Side-chain replacements in a minibinder against a bacterial EF-hand domain-containing protein

The surface covered by the binder was a largely helical face of a bacterial EF-hand domain-containing protein. It combined a nonpolar patch of methionine and isoleucine with an exposed tyrosine and a border of charged side chains. All structures and binding outcomes described here were computed, and none was measured in an assay.

The target had the sequence: MAKREFKNKRIKVIVKNIADDFRYSQDMGEYALLFYKADGDGMISGAQIDKMLEYVTTGLEELSKNIEWREEFLKDNAGIDEIKMLTNMKIIEEEYIELRNFLTK

The starting design, a three-helix minibinder of 91 residues, was: MSEKLSSEESKALLESFLIKASYYLKLLDFAARKGNAERFFKAVAELERAMKKVQKKMSNSEDPEVEQRFLRARYQKELEMREKIAKFLAS

Predicted structure:
């Protein structure tokens, strides 16, 4: 199986950030274990690319809908905390887009 | 009085939040198994309240990396909560 190294620091940071999200949740599910291994190895095997792509693609669809809903619901009355949460969600959205692009070439 | 959180206080607050959020998510599972809507939505309200309360404190954190970690954790816990709500309503 072909391996794909995380050639630039940005992809490494994104994989670490997602693995950390799972670590802070103490998640031991199959996606969590996938990201733990990828983070530790600094690469992903060809056999596991599809699984990681599945996670990121599903997560991106969900995140995009949640961002749209939050913007609409809070547009007229967003406090600073709501703005911070929305900004963070957009940061995560950008990470997922970048990782998806890496995984699809 | 300044309400600024040091990096260490912010890390402790994040850890405490994760423990509390995990506890309420387990309460959702338990209430769902018993079919107890009152307890289920009470636990939802408590988790939402905890998320908002902790975020207000984290907004005064001197450690933006820990604040960002909290915001990421809050989003993940919201997703878990929403999934459990959808499952409960469909049952």
């Amino acid at each position: 199986m072909a391996k794909r190294e995380f050639k630039n620091k940005r992809i490494k940071v994104i994989v670490k950030n997602i693995a950390d999200d799972f670590r802070y949740s103490q998640d031991m599910g199959e996606y969590a274990l996938l990201f733990y291994k990828a983070d530790g190895d600094g690469m992903i095997s060809g056999a596991q690319i599809d699984k990681m792509l599945e996670y990121v693609t599903t997560g991106l669809e969900e995140l995009s809908k949640n961002i749209e809903w939050r913007e609409e619901f809070l547009k007229d009355n967003a406090g600073i905390d709501e703005i911070k949460m929305l900004t963070n969600m957009k940061i995560i959205e950008e990470e997922y887009i970048e990782l998806r692009n890496f995984l699809t070439k | 009085m300044s309400e600024k959180l040091s990096s260490e206080e912010s890390k402790a607050l994040l850890e405490s939040f994760l423990i509390k959020a995990s506890y309420y998510l387990k309460l959702l599972d338990f209430a769902a198994r018993k079919g107890n809507a009152e307890r289920f939505f009470k636990a939802v309200a408590e988790l939402e309240r905890a998320m908002k309360k902790v975020q207000k404190k984290m907004s005064n954190s001197e450690d933006p990396e820990v604040e960002q970690r909290f915001l990421r954790a809050r989003y993940q816990k919201e997703l878990e909560m929403r999934e459990k709500i959808a499952k409960f309503l469909a049952s």

Helix 3 of the binder supplied most of the starting interface. Its Leu71 and Tyr75 lay against the target's Met85 and Met89, respectively, and its Arg72 formed salt bridges with the target's Asp21 and Glu95. Helix 1 rested on the target's Tyr24, and helix 2 hydrogen-bonded to the target's Asp81. A script chose the replacements, and each mutant was made from and compared with the best design so far, called the working design.

The first mutant changed leucine 18 to valine in helix 1, where the leucine had rested on the target's Tyr24. Predicted binding strength was about level with that of the working design, which was retained. Valine still met the ring, suggesting that a smaller nonpolar side chain sufficed.

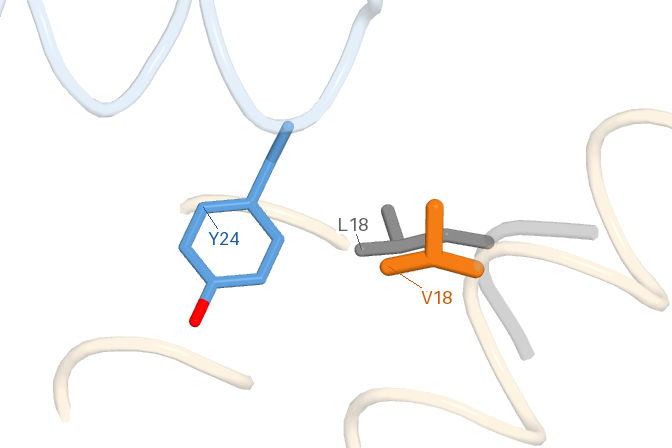
Leucine 18 to valine beside the target's Tyr24, with the old side chain in gray, the new one in orange and the target's residues in blue. Each close-up shows one of several predicted models, with close polar atoms joined by dashes; the discussion ignores those that don't recur across predictions.

Lysine 77 to threonine altered a helix 3 residue that had only grazed the target's Ser25. The binder bearing it was predicted to underperform the working design by a wide margin. Threonine made no lasting contact, the binder shifted, and its Leu14 and Arg69 lost interactions with the target's Tyr24. The lysine may have helped to seat this version of the binder.

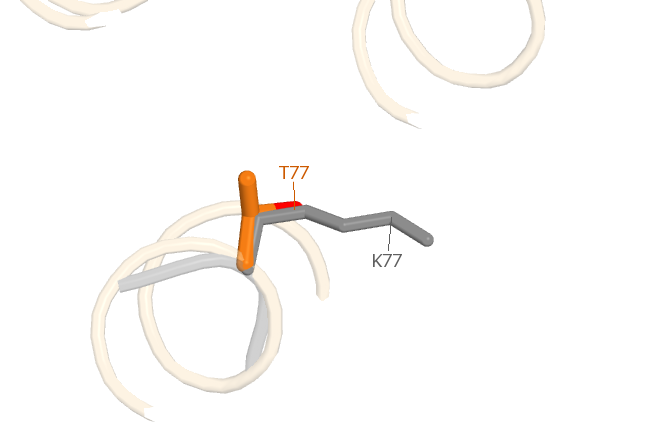
Lysine 77 to threonine, with the old binder superimposed on the new pose.

Arginine 74 to lysine replaced a helix 3 residue lying against the target's Met85, near the like-charged target residue Arg70. In the prediction, this seemed to hurt binding. Lysine scarcely reached the methionine, so the lost packing probably outweighed any relief from repulsion.

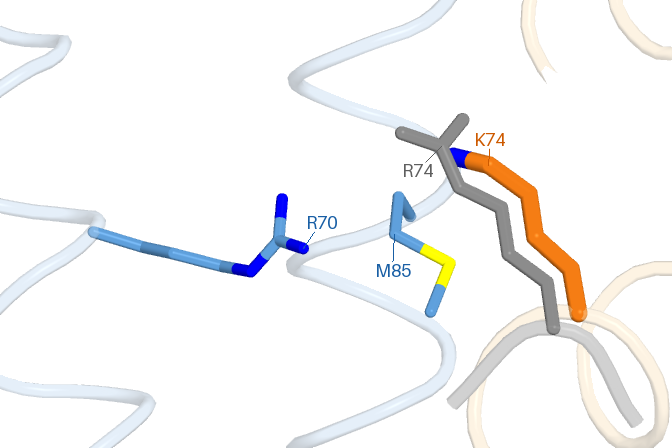
Arginine 74 to lysine, with the target's Arg70 and Met85.

Lysine 77 to glutamate reversed the charge of the residue that brushed the target's Ser25. As a result, much predicted affinity was lost. Glutamate found no steady partner, and the binder's Leu14 again left the target's Tyr24, pointing to an indirect effect on helix 1.

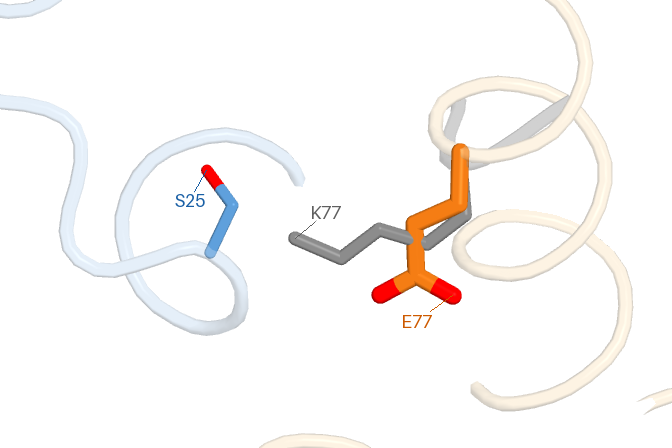
Lysine 77 to glutamate, with the target's Ser25.

The next mutant combined alanine 12 to glutamate, leucine 18 to arginine and leucine 28 to methionine, all in helix 1. Only Leu18 had touched the target, at Tyr24. Following these replacements, the target was expected to be bound far worse than by the working design. Arg18 kept the tyrosine contact and added a hydrogen bond to the target's Gln26, while the other two stayed off the interface. The contacts did not explain the loss.

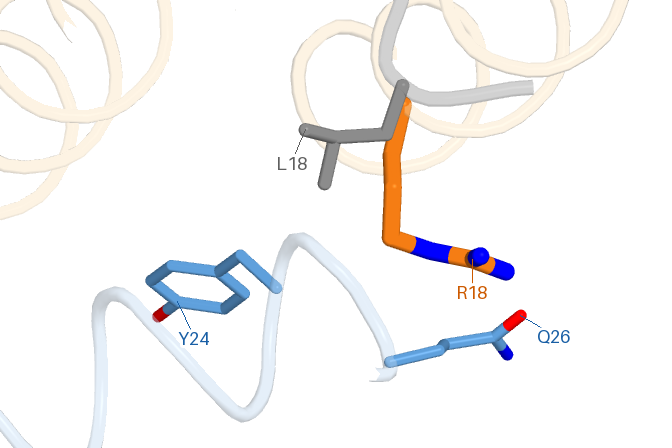
Leucine 18 to arginine, with the target's Tyr24 and Gln26.

Alanine 45 to lysine changed a helix 2 position with no steady target contact. Computed binding strength was lower than for the working design. The lysine also made no contact, so any effect may have passed through the binder's own fold.

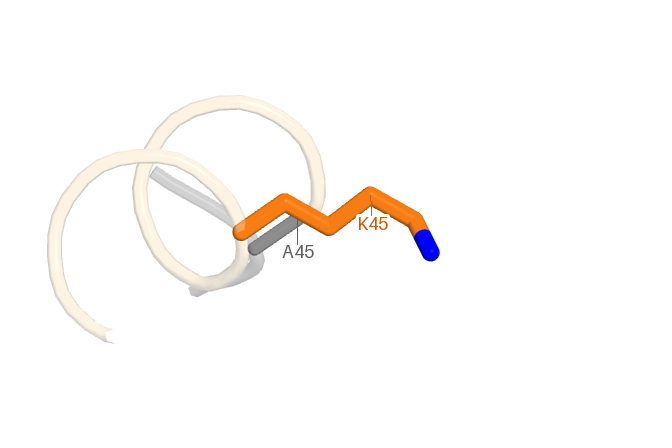
Alanine 45 to lysine in the binder.

Glutamate 67 to leucine, glutamine 68 to lysine and leucine 71 to proline came together in helix 3. Glu67 had paired with the target's Lys84, Gln68 had grazed its Asn88 and Ile91, and Leu71 had nestled among its Lys84, Met85 and Asn88. This mutant was predicted to underperform the working design greatly. It could not be placed on the target with confidence, so its contacts were unknown. Proline lacks the amide hydrogen that a helix needs and was a plausible cause, although it was not tested alone.

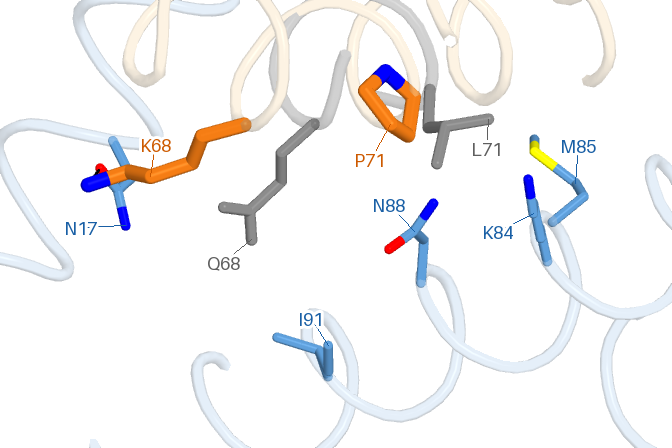
Leucine 71 to proline and glutamine 68 to lysine, with the target's Asn17, Lys84, Met85, Asn88 and Ile91.

Arginine 82 to glutamine removed a helix 3 charge close to the target's Arg70. The replacement seemed roughly neutral for modelled binding. Glutamine made no steady contact, and the repulsion between the arginines had probably cost little. The starting sequence remained the working design.

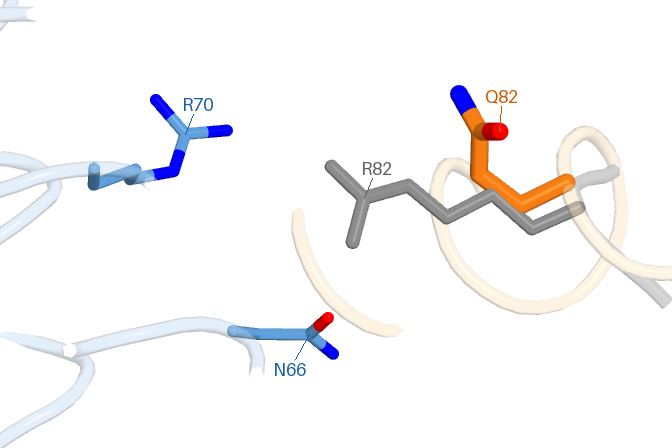
Arginine 82 to glutamine, with the target's Asn66 and Arg70.

Serine 22 to glutamate, serine 59 to asparagine and glutamine 76 to phenylalanine altered helices 1, 2 and 3, respectively. Ser22 had been clear of the target, Ser59 had hydrogen-bonded to its Asp81, and Gln76 had lightly touched its Asp21. Predicted affinity was gained, and the mutant became the working design. Asn59 hydrogen-bonded to the target's Asp81 and Lys84, Phe76 lay against its Asp21 and Ile92, and Glu22 made no contact. Added nonpolar burial and hydrogen bonding could both have contributed.

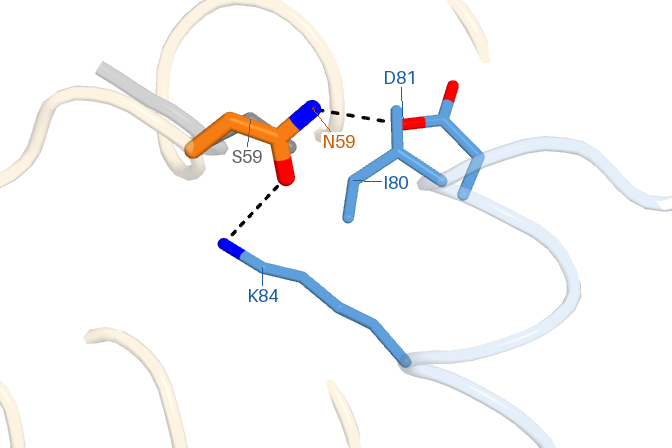
Serine 59 to asparagine, with the target's Ile80, Asp81 and Lys84.

Glutamate 80 to glycine removed a helix 3 side chain that had no lasting contact with the target. Following this replacement, the target was expected to be bound better than by the working design, and Gly80 was carried forward. Glycine made no contact either and usually destabilizes helices, so the gain had no evident structural explanation.

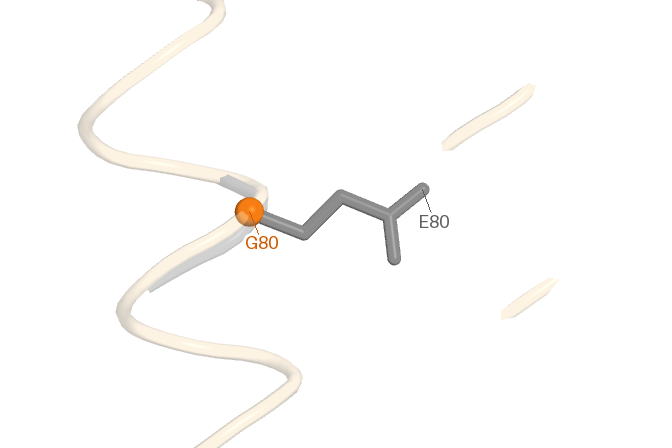
Glutamate 80 to glycine in the binder.

Another mutant joined leucine 18 to methionine, asparagine 59 to leucine and glutamine 68 to alanine. Leu18 had rested on the target's Tyr24, Asn59 had bonded to its Asp81 and Lys84, and Gln68 had skimmed its Asn88 and Ile91. Predicted binding strength fell below that of the working design. Met18 reached the target's Ser25 as well as Tyr24, and Ala68 grazed its Asn88. Leu59 leaned on the target's Lys84 but lost the hydrogen bonds, which may have accounted for part of the decline.

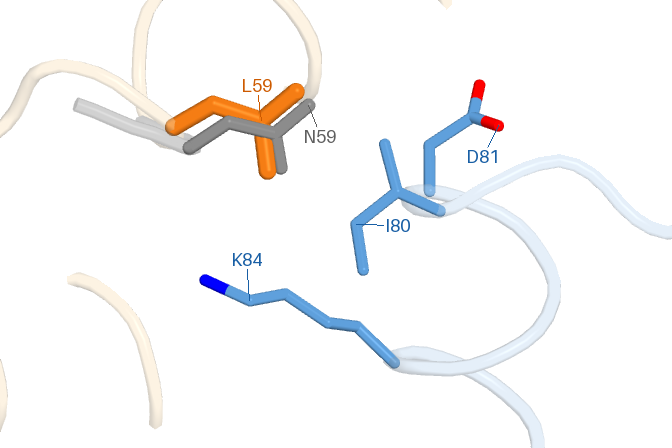
Asparagine 59 to leucine, with the target's Ile80, Asp81 and Lys84.

Leucine 18 to arginine was then combined with arginine 33 to lysine and arginine 82 to leucine. Leu18 had contacted the target's Tyr24, Arg82 had hydrogen-bonded to its Asn66 near Arg70, and Arg33 in helix 1 had no target partner. This binder was predicted to perform much like the working design and was not adopted. Arg18 engaged the target's Tyr24 and Gln26, whereas Lys33 and Leu82 made no contact. Gains and losses may have cancelled.

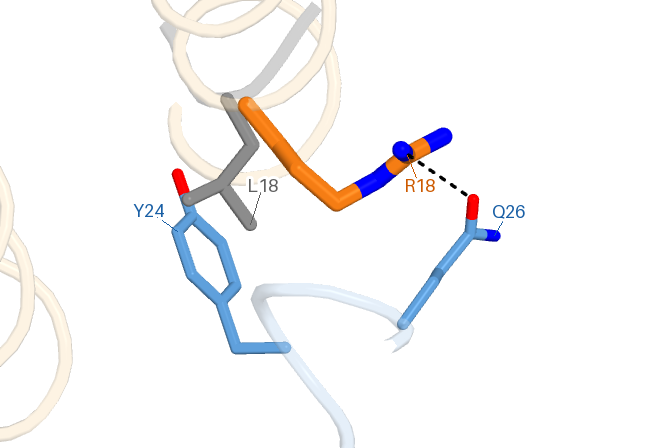
Leucine 18 to arginine, with the target's Tyr24 and Gln26.

Leucine 18 to glutamate, lysine 77 to threonine and glutamate 83 to lysine followed. Leu18 had lain on the target's Tyr24, Lys77 had brushed its Ser25, and Glu83 in helix 3 had made no steady contact. Together the replacements seemed to help predicted binding, and they entered the working design. Glu18 both touched and hydrogen-bonded to the target's Tyr24, which Thr77 grazed. Lys83 formed a salt bridge with the target's Asp27, and the binder's Glu22 and Leu25 reached Gln26 in the same target loop. These contacts may have outweighed salt bridges lost elsewhere and accommodated a threonine that had earlier been very costly on its own.

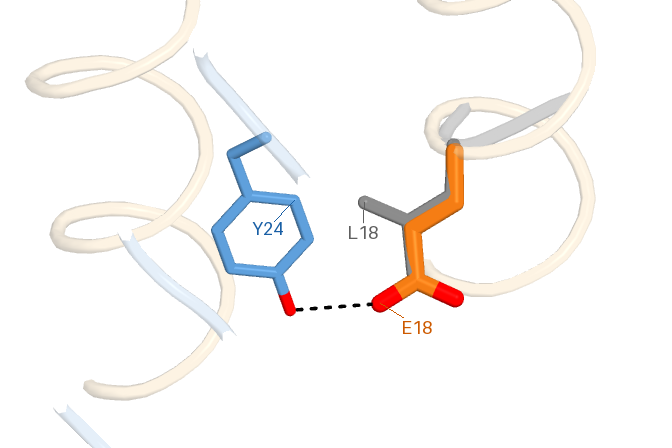
Leucine 18 to glutamate beside the target's Tyr24, with the old binder superimposed on the new pose.

Serine 6 to asparagine, aspartate 29 to serine and phenylalanine 88 to lysine affected a loop, helix 1 and helix 3, respectively. Only Asp29 had approached the target, faintly touching Gln26. Computed affinity was lost as a result. None of the new residues made steady contact. Helix 1 gained salt bridges to the target's Arg23 but gave up its hold on the target's Gln26 and its hydrogen bond to the target's Tyr24, possibly a poor exchange.

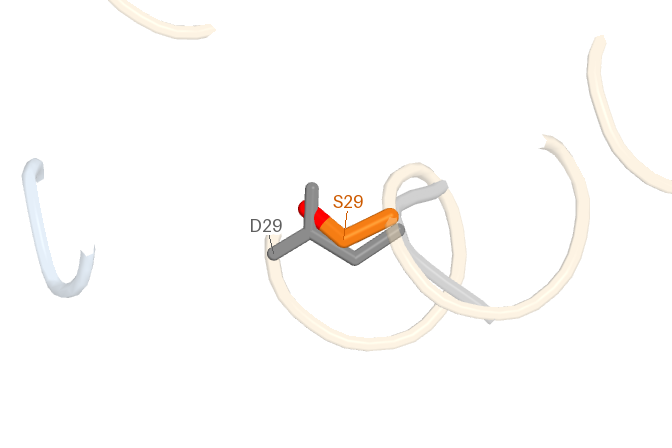
Aspartate 29 to serine, with the old binder superimposed on the new pose.

Arginine 74 to lysine recurred, with the arginine still lying against the target's Met85. The target was expected to be bound about as well as by the working design, which kept its arginine. This time lysine preserved the methionine contact, suggesting that packing mattered more than which basic residue provided it.

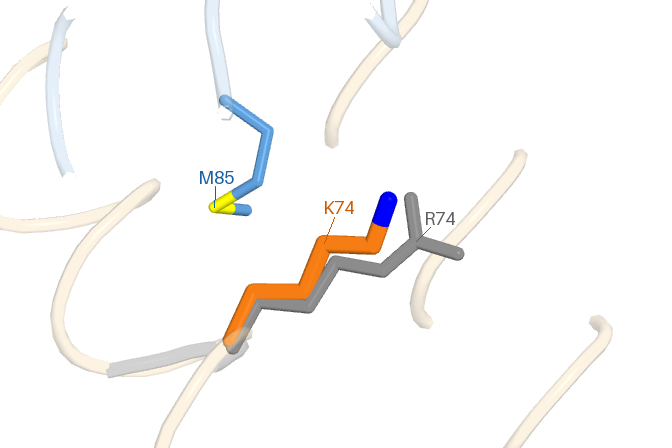
Arginine 74 to lysine, with the target's Met85.

Glutamate 3 to lysine, in the amino-terminal loop, accompanied lysine 42 to glutamine and alanine 50 to leucine in helix 2. None of the old residues had steadily touched the target. Modelled binding strength was lower than for the working design. The new residues also stayed off the interface, leaving the result unexplained by contacts.

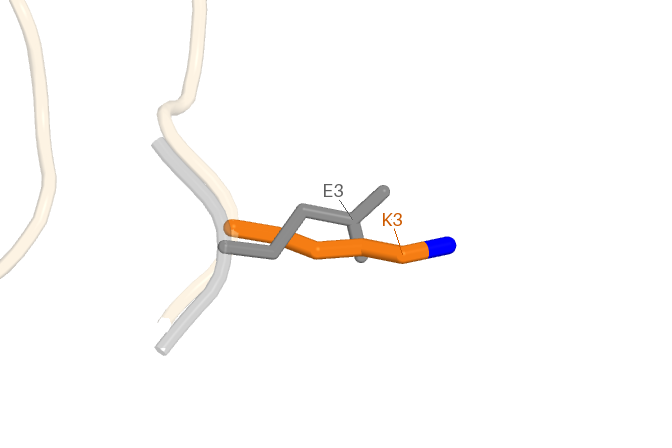
Glutamate 3 to lysine in the binder.

Glutamate 3 to lysine was also tried with aspartate 29 to serine and, in helix 2, arginine 39 to histidine. Of these, only Asp29 had grazed the target, at Gln26. The mutant was predicted to underperform the working design. Ser29 kept that faint contact and the others made none, but helix 1 again engaged the target's Arg23 while the binder's Leu25 left the glutamine. Contacts with the target's Lys84 were also lost. Asp29 may have helped to position helix 1, though no mutant isolated it.

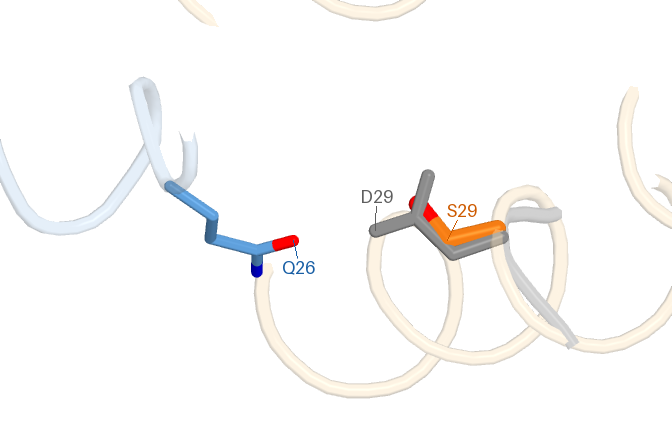
Aspartate 29 to serine beside the target's Gln26, with the old binder superimposed on the new pose.

Lysine 20 to leucine in helix 1 was combined with two reversions, asparagine 59 to serine and phenylalanine 76 to glutamine. Lys20 had made no contact, Asn59 had bonded to the target's Asp81 and Lys84, and Phe76 had covered its Asp21 and Ile92. In the prediction, the combination seemed to hurt binding severely. Leu20 stayed clear of the target, Ser59 scarcely reached either former partner, and Gln76 met the target's Asp21 and Tyr24 but not Ile92. This supported a role for Asn59, Phe76 or both, without separating them.

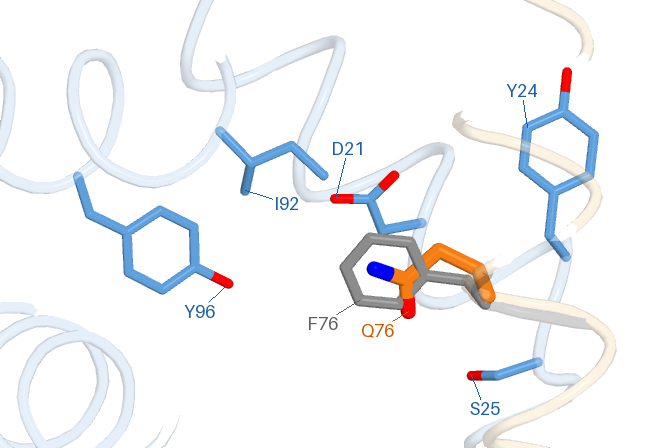
Phenylalanine 76 to glutamine, with the target's Asp21, Tyr24, Ser25, Ile92 and Tyr96.

The best design overall carried Glu18, Glu22, Asn59, Phe76, Thr77, Gly80 and Lys83. It was predicted to bind far better than the starting design, with a confidently modelled interface.

Its sequence was: MSEKLSSEESKALLESFEIKAEYYLKLLDFAARKGNAERFFKAVAELERAMKKVQKKMNNSEDPEVEQRFLRARYFTELGMRKKIAKFLAS

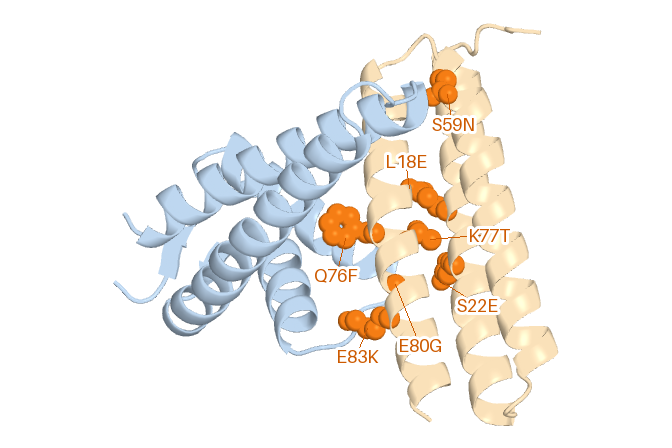
The final complex, with the target in pale blue, the binder in pale orange and the side chains that differ from the start as orange spheres.

The predictions favored a binder whose helix 3 laid large hydrophobic side chains, Leu71, Tyr75 and Phe76, across the target's Met85, Met89 and Ile92, helped by a long side chain at position 74 that reached the first of those methionines. Complementary charges surrounded this patch, with Glu67 meeting the target's Lys84, Arg72 its Asp21 and Glu95, and Lys83 its Asp27. On helix 2, the amides Gln55 and Asn59 suited the target's Asp81. The binder's Gln55, Arg72 and Tyr75 were never varied, so their importance was inferred from contacts alone. On helix 1, every residue tried at position 18 touched the target's Tyr24, and the favored arrangement used a hydrogen-bonding glutamate there while Glu22 and Leu25 held the target's Gln26.

The predictions disfavored combinations that put proline at binder position 71, removed hydrogen bonding at 59, gave up the aromatic ring at 76 or replaced Asp29 with serine. Replacements at 74 and 77 fared differently in different sequence backgrounds, and positions without target contacts could not be assumed free to vary, since they moved predicted binding in both directions.